# Side-chain changes in a nanobody against a plasmid maintenance system killer protein

The target was the plasmid maintenance system killer protein from Actinomycetes.

Target sequence: MEAGMLLIYDNEGLRRLAVDAAFRPIEWEPDLVRSYRQKLQSLFAARDREDLRQVASLDLRAENGRDGTRCSIRLVNGSRLLLTFDDSKTDQVTVVAIVGSSMREAAS

Starting nanobody, numbered sequentially along its chain: EVQLVESGGGLVQAGGSLRLSCAASGFTFSSYAMGWYRQAPGKQRVVVASILSRGFTFYPDSVKGRFTISRDNAKNTVYLQMNSLKPEDTAVYYCAKLEIGFGLTPAHWGQGTQVTVSS

Co-folded model of the target and the binder:
């Protein structure tokens, strides 16, 4: 009676990026897309948030100090994937958004 | 028509504080993520804070712990509280309405407000 985490996506674009290998949105760097997909596999393989804390490469962080359910994990180039956990459903995680994107000091 | 109007910029000594405001109109403010960006001379605009419609906030490491984004949906206003300011925080600060596609993407910008931090 064991299963990996159920991933819930807050929008269709995030889900499509995860499940449709042919979907290559122009506005995202290929390395970012690859990192996103790799990190989702780590989420899927984990049983719960405690398992995720043990994966150093994820760098799971709390993003607000109030209830601890709003977290992020590392992507490439300073980008992060925002996640929400539900304490009543410990095998479920919501994929919320990619933030801190590659809109850094690059030209125009 | 989307309008974003920043205010609260100015000249401040290093170590000081400023609070920026962004008055929004022309869209259902409570349904959209908002962000603060800054642009130093000769550099690209970069994010310094984001807030999703449900209150989830994000900050890059360069400002985390010093800057706080907040929103007041009743007043259609987003704020940036900037503490412990450093000369490297000198920039034009822009409010942005963000659209959620695969990530948070700026779709509309304000005109900007200058923040200058003297040493």
């Amino acid at each position: 009676m064991e299963a990996g985490m159920l991933l819930i996506y807050d929008n269709e674009g995030l889900r499509r990026l995860a499940v449709d290998a042919a979907f290559r949105p122009i506005e995202w760097e290929p390395d970012l897309v690859r990192s996103y997909r790799q990190k989702l596999q780590s989420l899927f393989a984990a049983r719960d948030r405690e398992d995720l804390r043990q994966v150093a490469s994820l760098d799971l962080r709390a993003e607000n100090g109030r209830d601890g359910t709003r977290c992020s994990i590392r992507l490439v180039n300073g980008s992060r994937l925002l996640l929400t956990f539900d304490d009543s459903k410990t095998d479920q995680v919501t994929v919320v958004a990619i933030v801190g994107s590659s809109m850094r000091e690059a030209a125009s | 028509e989307v309008q974003l109007v920043e205010s609260g910029g100015g000249l401040v000594q290093a170590g000081g504080s400023l609070r920026l405001s962004c008055a929004a109109s022309g869209f259902t403010f409570s349904s959209y993520a908002m962000g603060w960006y800054r642009q130093a001379p000769g550099k690209q605009r970069v994010v310094v804070a984001s807030i999703l419609s449900r209150g989830f906030t994000f900050y890059p490491d360069s400002v985390k712990g010093r800057f706080t984004i907040s929103r007041d949906n009743a007043k259609n206003t987003v704020y940036l509280q900037m503490n412990s300011l450093k000369p490297e925080d000198t920039a034009v600060y822009y409010c942005a309405k963000l659209e959620i596609g695969f990530g948070l993407t700026p779709a509309h910008w304000g005109q900007g407000t200058q923040v200058t931090v003297s040493s």

All structures and outcomes described here are computed predictions, unverified by measurement.

## 1. p.Gly55Ser/p.Phe58Arg

The first candidate altered two residues in the binder's CDR2 loop. Gly55 made a backbone hydrogen bond to target Arg70, and Phe58 rested against target Arg80, Leu82 and Val99. The changes were expected to reduce affinity relative to the starting design. No reliable binding pose emerged. Arginine may have been repelled by target Arg80, or serine may have restricted a backbone shape that glycine allowed.

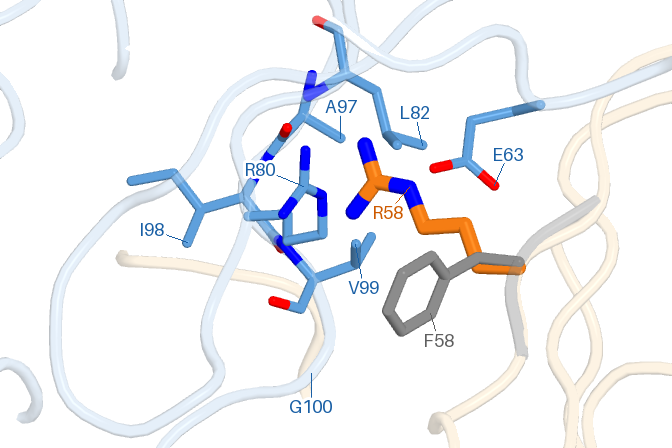
The p.Phe58Arg change overlaid on the earlier pose, with the old side chain gray, the new one orange and target residues, including Arg80, Leu82 and Val99, blue. Only one of the repeated predictions is pictured each time, with dashes for its possible hydrogen bonds; only those that persist from model to model count as bonds in the text.

## 2. p.Phe56Val/p.Phe102Tyr

Binder Phe56, in CDR2, lay against target Glu63, Arg70 and Leu82, while Phe102, in CDR3, touched target Gly13, Phe23, Pro25, Glu27 and Trp28. This pair of changes was expected to reduce affinity, and the binder could not be placed with confidence. Valine may have covered too little of the surface beneath Phe56, although tyrosine's added hydroxyl could also have interfered.

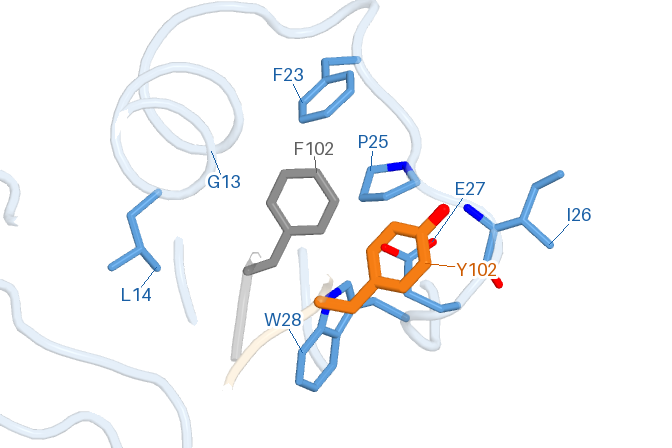
The p.Phe102Tyr change on the earlier pose, near target Phe23, Pro25 and Trp28.

## 3. p.Phe56Tyr/p.Phe102Val

Here the binder ring beside target Leu82 gained a hydroxyl, and the ring beside target Trp28 gave way to valine. Reduced affinity was the expected result. The new contacts were uncertain, so neither change could be singled out, though position 56 may have lacked room for a hydroxyl.

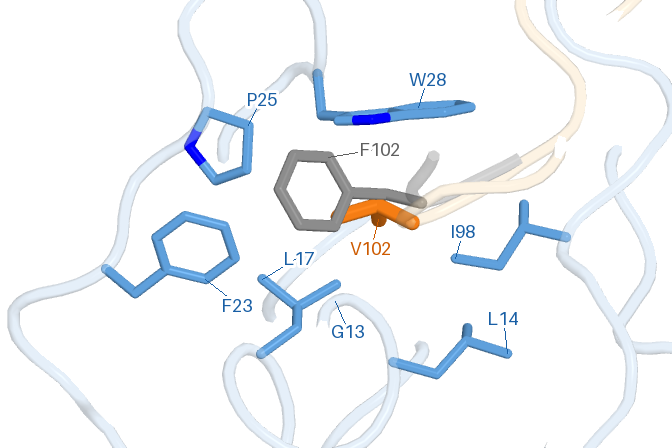
The p.Phe102Val change among target Leu17, Phe23, Pro25 and Trp28.

## 4. p.Phe56Lys/p.Phe58Trp

This candidate replaced both CDR2 phenylalanines, which shared a contact with target Leu82. It was expected to reduce affinity and gave no dependable pose. Lysine would have exchanged a flat hydrophobic face for a positive charge near target Arg70, a plausible cost that could not be separated from the effect of tryptophan.

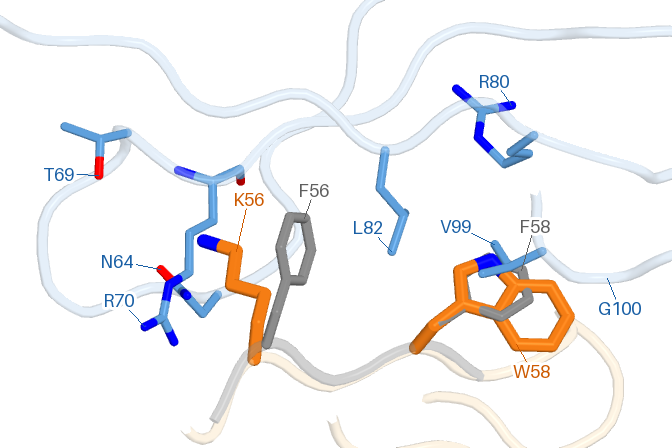
The p.Phe56Lys/p.Phe58Trp changes on the earlier pose, with target Arg70, Arg80, Leu82 and Val99.

## 5. p.Phe56Glu/p.Gly103Phe

Binder Phe56 contacted target Glu63, Arg70 and Leu82, whereas Gly103 in CDR3 only grazed target Trp28 and Ile98. Together, the replacements were expected to reduce affinity. The complex was poorly defined. Glutamate may have been unfavorable between an acidic residue and a leucine, and a ring at position 103 may have crowded CDR3.

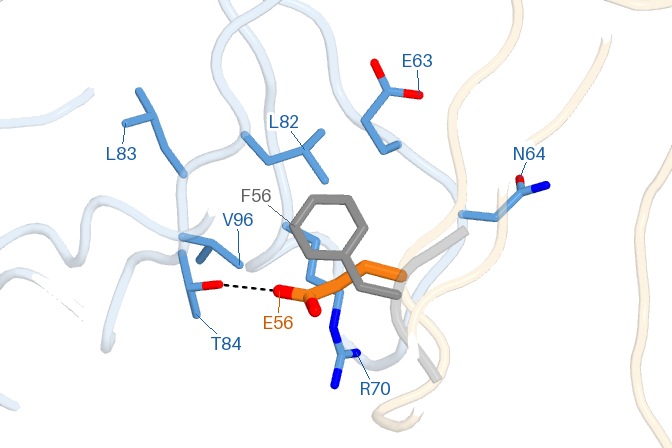
The p.Phe56Glu change beside target Glu63, Arg70 and Leu82.

## 6. p.Arg54Asp/p.Ile100Tyr

In CDR2, Arg54 formed a salt bridge with target Asp10 and a backbone hydrogen bond to target Arg70. Ile100, in CDR3, brushed target Asn11. Affinity was expected to be reduced, and no trustworthy pose resulted. The charge reversal could have set two carboxylates against each other, while the role of tyrosine remained unknown.

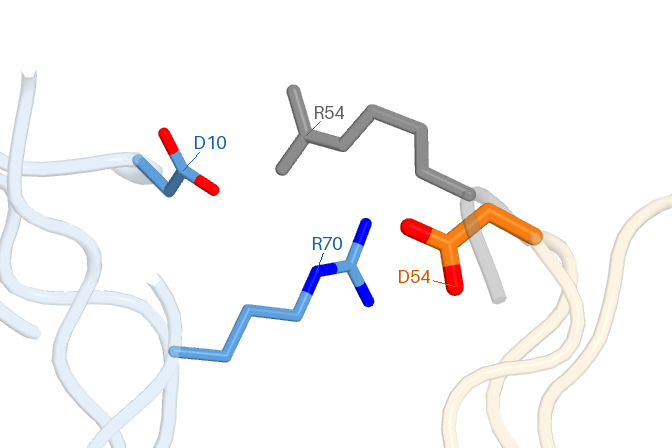
The p.Arg54Asp change with target Asp10 and Arg70.

## 7. p.Arg54Ile

Binder Arg54, the partner of target Asp10 and Arg70, was next replaced alone. That single change was expected to reduce affinity. Isoleucine could not form the salt bridge, but its branched, hydrophobic side chain may also have suited this polar spot poorly. Without a reliable pose, the result did not establish that the salt bridge was necessary.

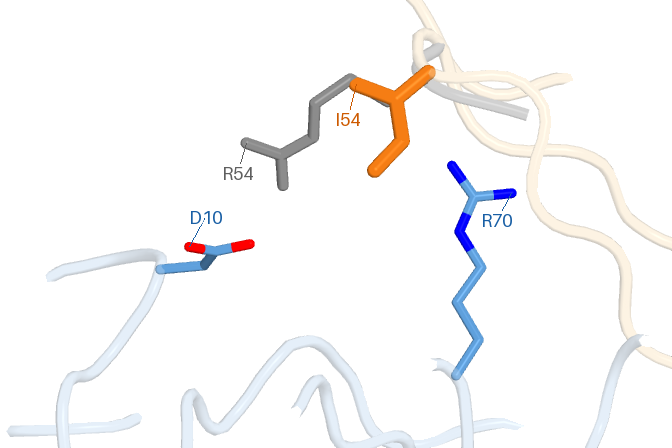
The p.Arg54Ile change on the earlier pose, beside target Asp10 and Arg70.

## 8. p.Arg54Tyr/p.Phe102Val

Tyrosine replaced the binder arginine that paired with target Asp10, and valine replaced the ring against target Phe23, Pro25 and Trp28. The combination was expected to reduce affinity. Its binding geometry was unresolved. A bulky, largely nonpolar residue at position 54 may have been the difficulty, as with isoleucine, but valine's share was not isolated.

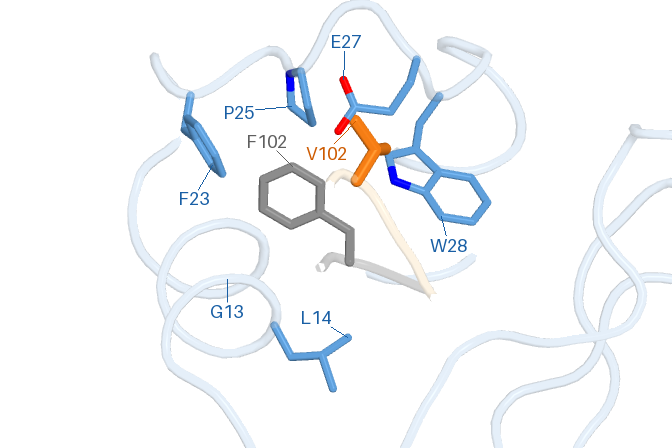
The p.Phe102Val change on the earlier pose, near target Phe23, Pro25 and Trp28.

## 9. p.Phe56Glu/p.Gly103Ile

Glutamate again replaced binder Phe56 beside target Glu63 and Leu82, now with isoleucine in place of the glycine that skimmed target Trp28 and Ile98. A reduction in affinity was expected, with no credible pose. The change shared with candidate 5 cast suspicion on glutamate, although both candidates also added bulk at position 103.

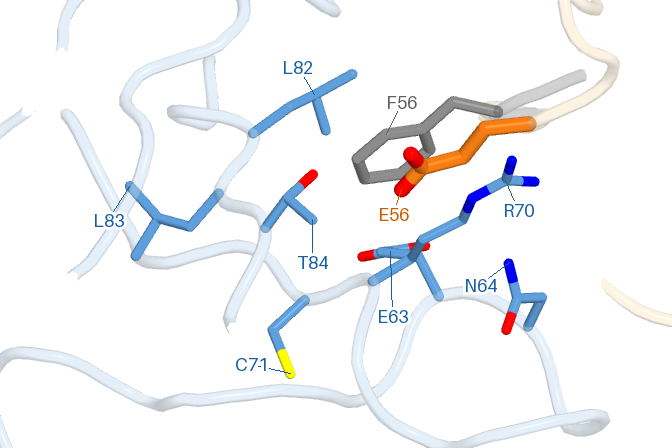
The p.Phe56Glu change on the earlier pose, with target Glu63, Arg70 and Leu82.

## 10. p.Gly55Leu/p.Phe102Glu

Binder Gly55 hydrogen-bonded to target Arg70, and binder Phe102 occupied the patch around target Phe23 and Trp28. These changes were expected to reduce affinity, so the starting nanobody remained the best design so far. New contacts could not be assigned. Leucine may have strained CDR2, or glutamate may have been ill suited to a largely hydrophobic patch bordered by target Glu27.

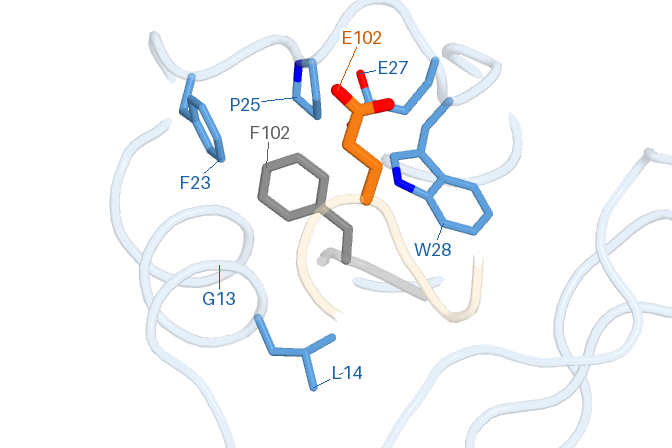
The p.Phe102Glu change on the earlier pose, near target Phe23, Glu27 and Trp28.

## 11. p.Phe58Trp/p.Gly101Lys

Binder Phe58 lay on target Arg80, Leu82 and Val99, and Gly101 in CDR3 made a backbone hydrogen bond to target Asn11. This candidate was expected to enhance affinity greatly, and both changes were carried forward.

Trp58 kept the old contacts and also reached target Glu63 and Gly100, while Lys101 traded the hydrogen bond for contact with target Ala106. Elsewhere, binder Phe56 gained target Val96, binder Thr105 met target Ala106, and binder Pro106 lost target Met103. The larger indole probably covered its site more fully, and lysine may have repositioned CDR3, but neither could be credited alone. In hindsight, Lys56 was the likelier liability in candidate 4.

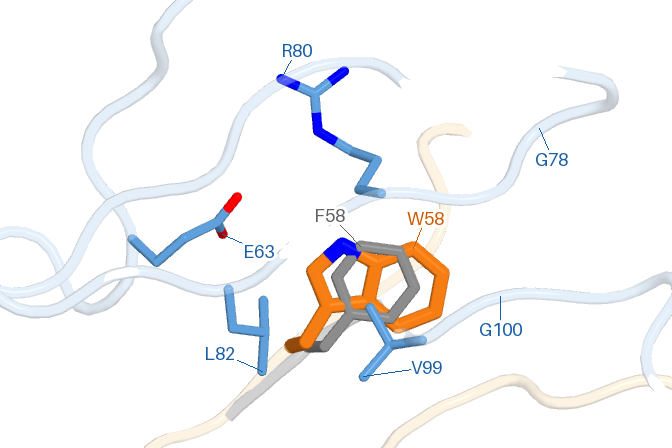
The p.Phe58Trp change among target Glu63, Arg80, Leu82, Val99 and Gly100.

## 12. p.Gly103Ser

In the new best design so far, binder Gly103 made only glancing contact with target Trp28, Ile98 and Met103. Serine was expected to leave affinity about the same and was not kept. It settled against target Ile98, and binder Phe102 exchanged target Phe23 for Leu17. The binder also lost the Arg54 salt bridge and the contact from Lys101 to target Ala106, so gains and losses may have balanced.

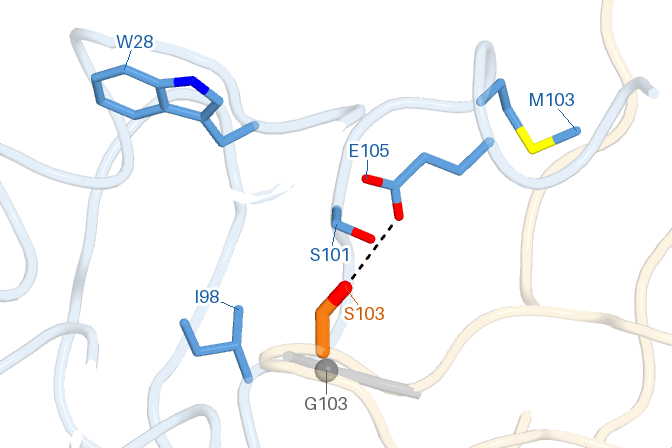
The p.Gly103Ser change near target Trp28, Ile98 and Met103.

## 13. p.Phe56Glu/p.Leu104Met

Binder Phe56 now touched target Glu63, Arg70, Leu82 and Val96. Leu104, in CDR3, lay against target Ala97 and Val99 and shared a backbone-to-backbone hydrogen bond with target Ile98. Replacing both was expected to reduce affinity sharply, and no convincing pose remained. Methionine can make the same backbone bond and is also hydrophobic, so glutamate seemed the more probable cause.

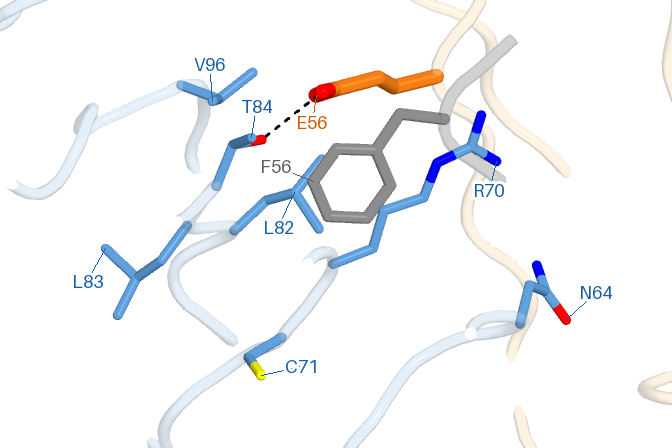
The p.Phe56Glu change beside target Arg70, Leu82 and Val96.

## 14. p.Phe102Ile

This change removed the binder ring that contacted target Gly13, Phe23, Pro25, Glu27 and Trp28. Little difference in affinity was expected, and candidate 11 stayed the best design so far. Ile102 kept target Gly13, Pro25 and Trp28 and added Leu17, while binder Trp58 lost target Arg80. The patch apparently accepted an aliphatic side chain about as well as an aromatic one.

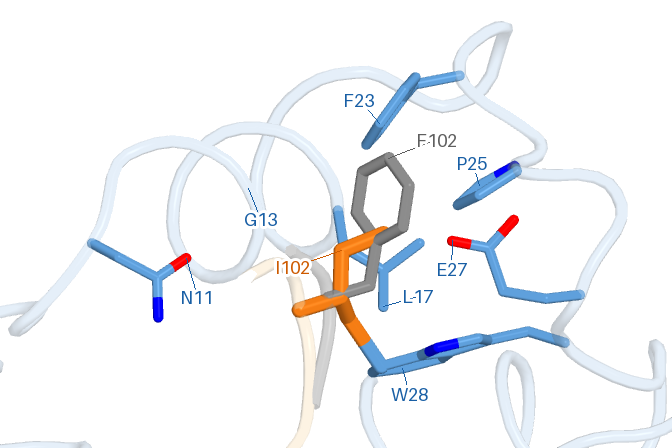
The p.Phe102Ile change among target Gly13, Leu17, Pro25 and Trp28.

## 15. p.Arg54Ser/p.Phe102Val

Two binder side chains were shortened: Arg54, which engaged target Asp10 and Arg70, and Phe102, on the patch around target Trp28. Enhanced affinity was expected, and this candidate became the best design so far.

Ser54 gave up the salt bridge but retained the backbone hydrogen bond to target Arg70. Val102 touched target Leu17, Phe23, Pro25 and Trp28. Binder Trp58 and Lys101 lost their contacts with target Arg80 and Ala106, respectively. The contacts alone did not explain the gain. Small, polar serine may have fitted where bulky nonpolar or acidic residues had not, and valine's presence here suggested that its partner changes had hurt candidates 3 and 8, although those had a different parent design.

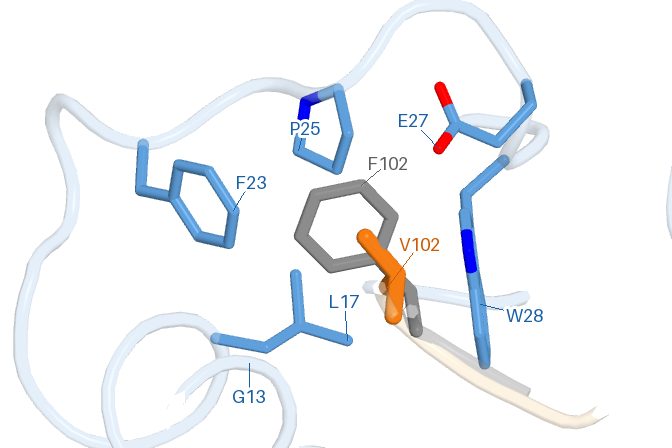
The p.Phe102Val change with target Leu17, Phe23, Pro25 and Trp28.

## 16. p.Leu52Ile/p.Phe56Trp

In CDR2, Leu52 lightly touched target Leu82 and Val96, both also contacted by binder Phe56. The two changes were expected to reduce affinity greatly and were discarded. The binder had no well-defined placement. An indole may have been too large for position 56, or isoleucine's branching close to the backbone may have disturbed the loop.

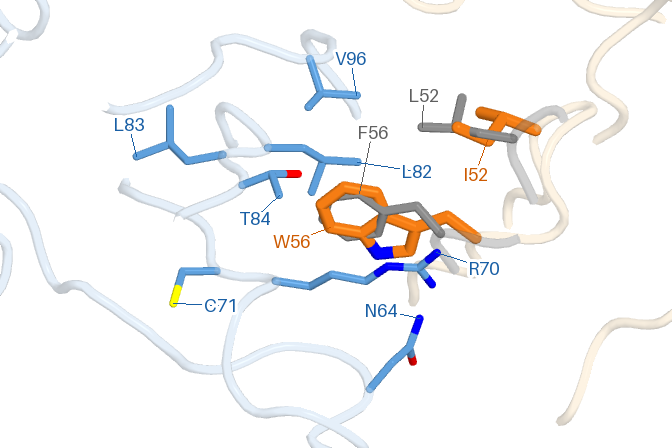
The p.Leu52Ile/p.Phe56Trp changes near target Arg70, Leu82 and Val96.

## 17. p.Thr105Leu

In the best design so far, Thr105 of CDR3 had no consistent contact with the target. Leucine was expected to enhance affinity and was retained. It lay against target Glu27, Trp28 and Ala106, and neighboring binder Pro106 gained contact with target Glu105. The longer hydrophobic side chain probably covered surface that threonine could not steadily reach.

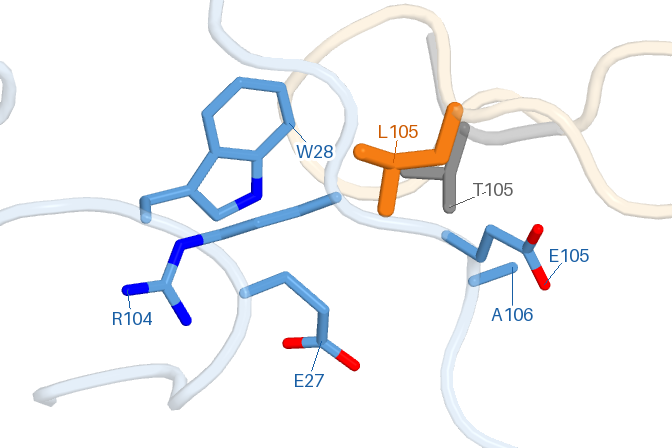
The p.Thr105Leu change beside target Glu27, Trp28 and Ala106.

## The resulting design

Candidate 17 was the best overall. It carried p.Arg54Ser/p.Phe58Trp/p.Gly101Lys/p.Phe102Val/p.Thr105Leu, a set expected to enhance affinity greatly over the starting nanobody.

Final sequence: EVQLVESGGGLVQAGGSLRLSCAASGFTFSSYAMGWYRQAPGKQRVVVASILSSGFTWYPDSVKGRFTISRDNAKNTVYLQMNSLKPEDTAVYYCAKLEIKVGLLPAHWGQGTQVTVSS

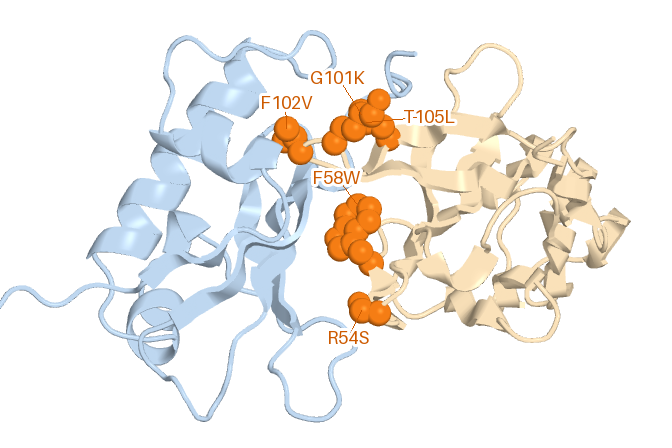
The whole final complex, with the target pale blue, the binder pale orange and side chains that differ from the start as orange spheres.

## What the predictions favored

In CDR2, the predictions favored two aromatic residues around target Leu82: Phe56, extending to target Arg70 and Val96, and Trp58, extending to target Val99 and Gly100. Trp58 was favored only in company with binder Lys101, which in the final model made a backbone hydrogen bond to target Trp28. The binder's small Ser54 and Gly55 made backbone hydrogen bonds to target Arg70, and its Thr57 hydrogen-bonded to target Asn64. The salt bridge to target Asp10 appeared dispensable.

In CDR3, aliphatic side chains carried much of the interface: Val102 against target Leu17 and Trp28, Leu104 against target Ala97 and Val99, and Leu105, the only gain traced to a single change, against target Glu27, Trp28 and Ala106. Binder Val102 and Leu104 also hydrogen-bonded to the backbone of target Ile98. Framework Asp61 and Lys64, never varied, formed salt bridges with target Arg61 and Glu63, respectively.

The predictions disfavored isoleucine at binder position 54. On the weaker evidence of paired changes, they also argued against replacing Gly55 or Phe56, and against aspartate or tyrosine at 54, arginine at 58, glutamate at 102 and bulky residues at 103. Overall, they favored a binder with small residues beside its CDR2 aromatic pair and moderately sized hydrophobic residues along CDR3.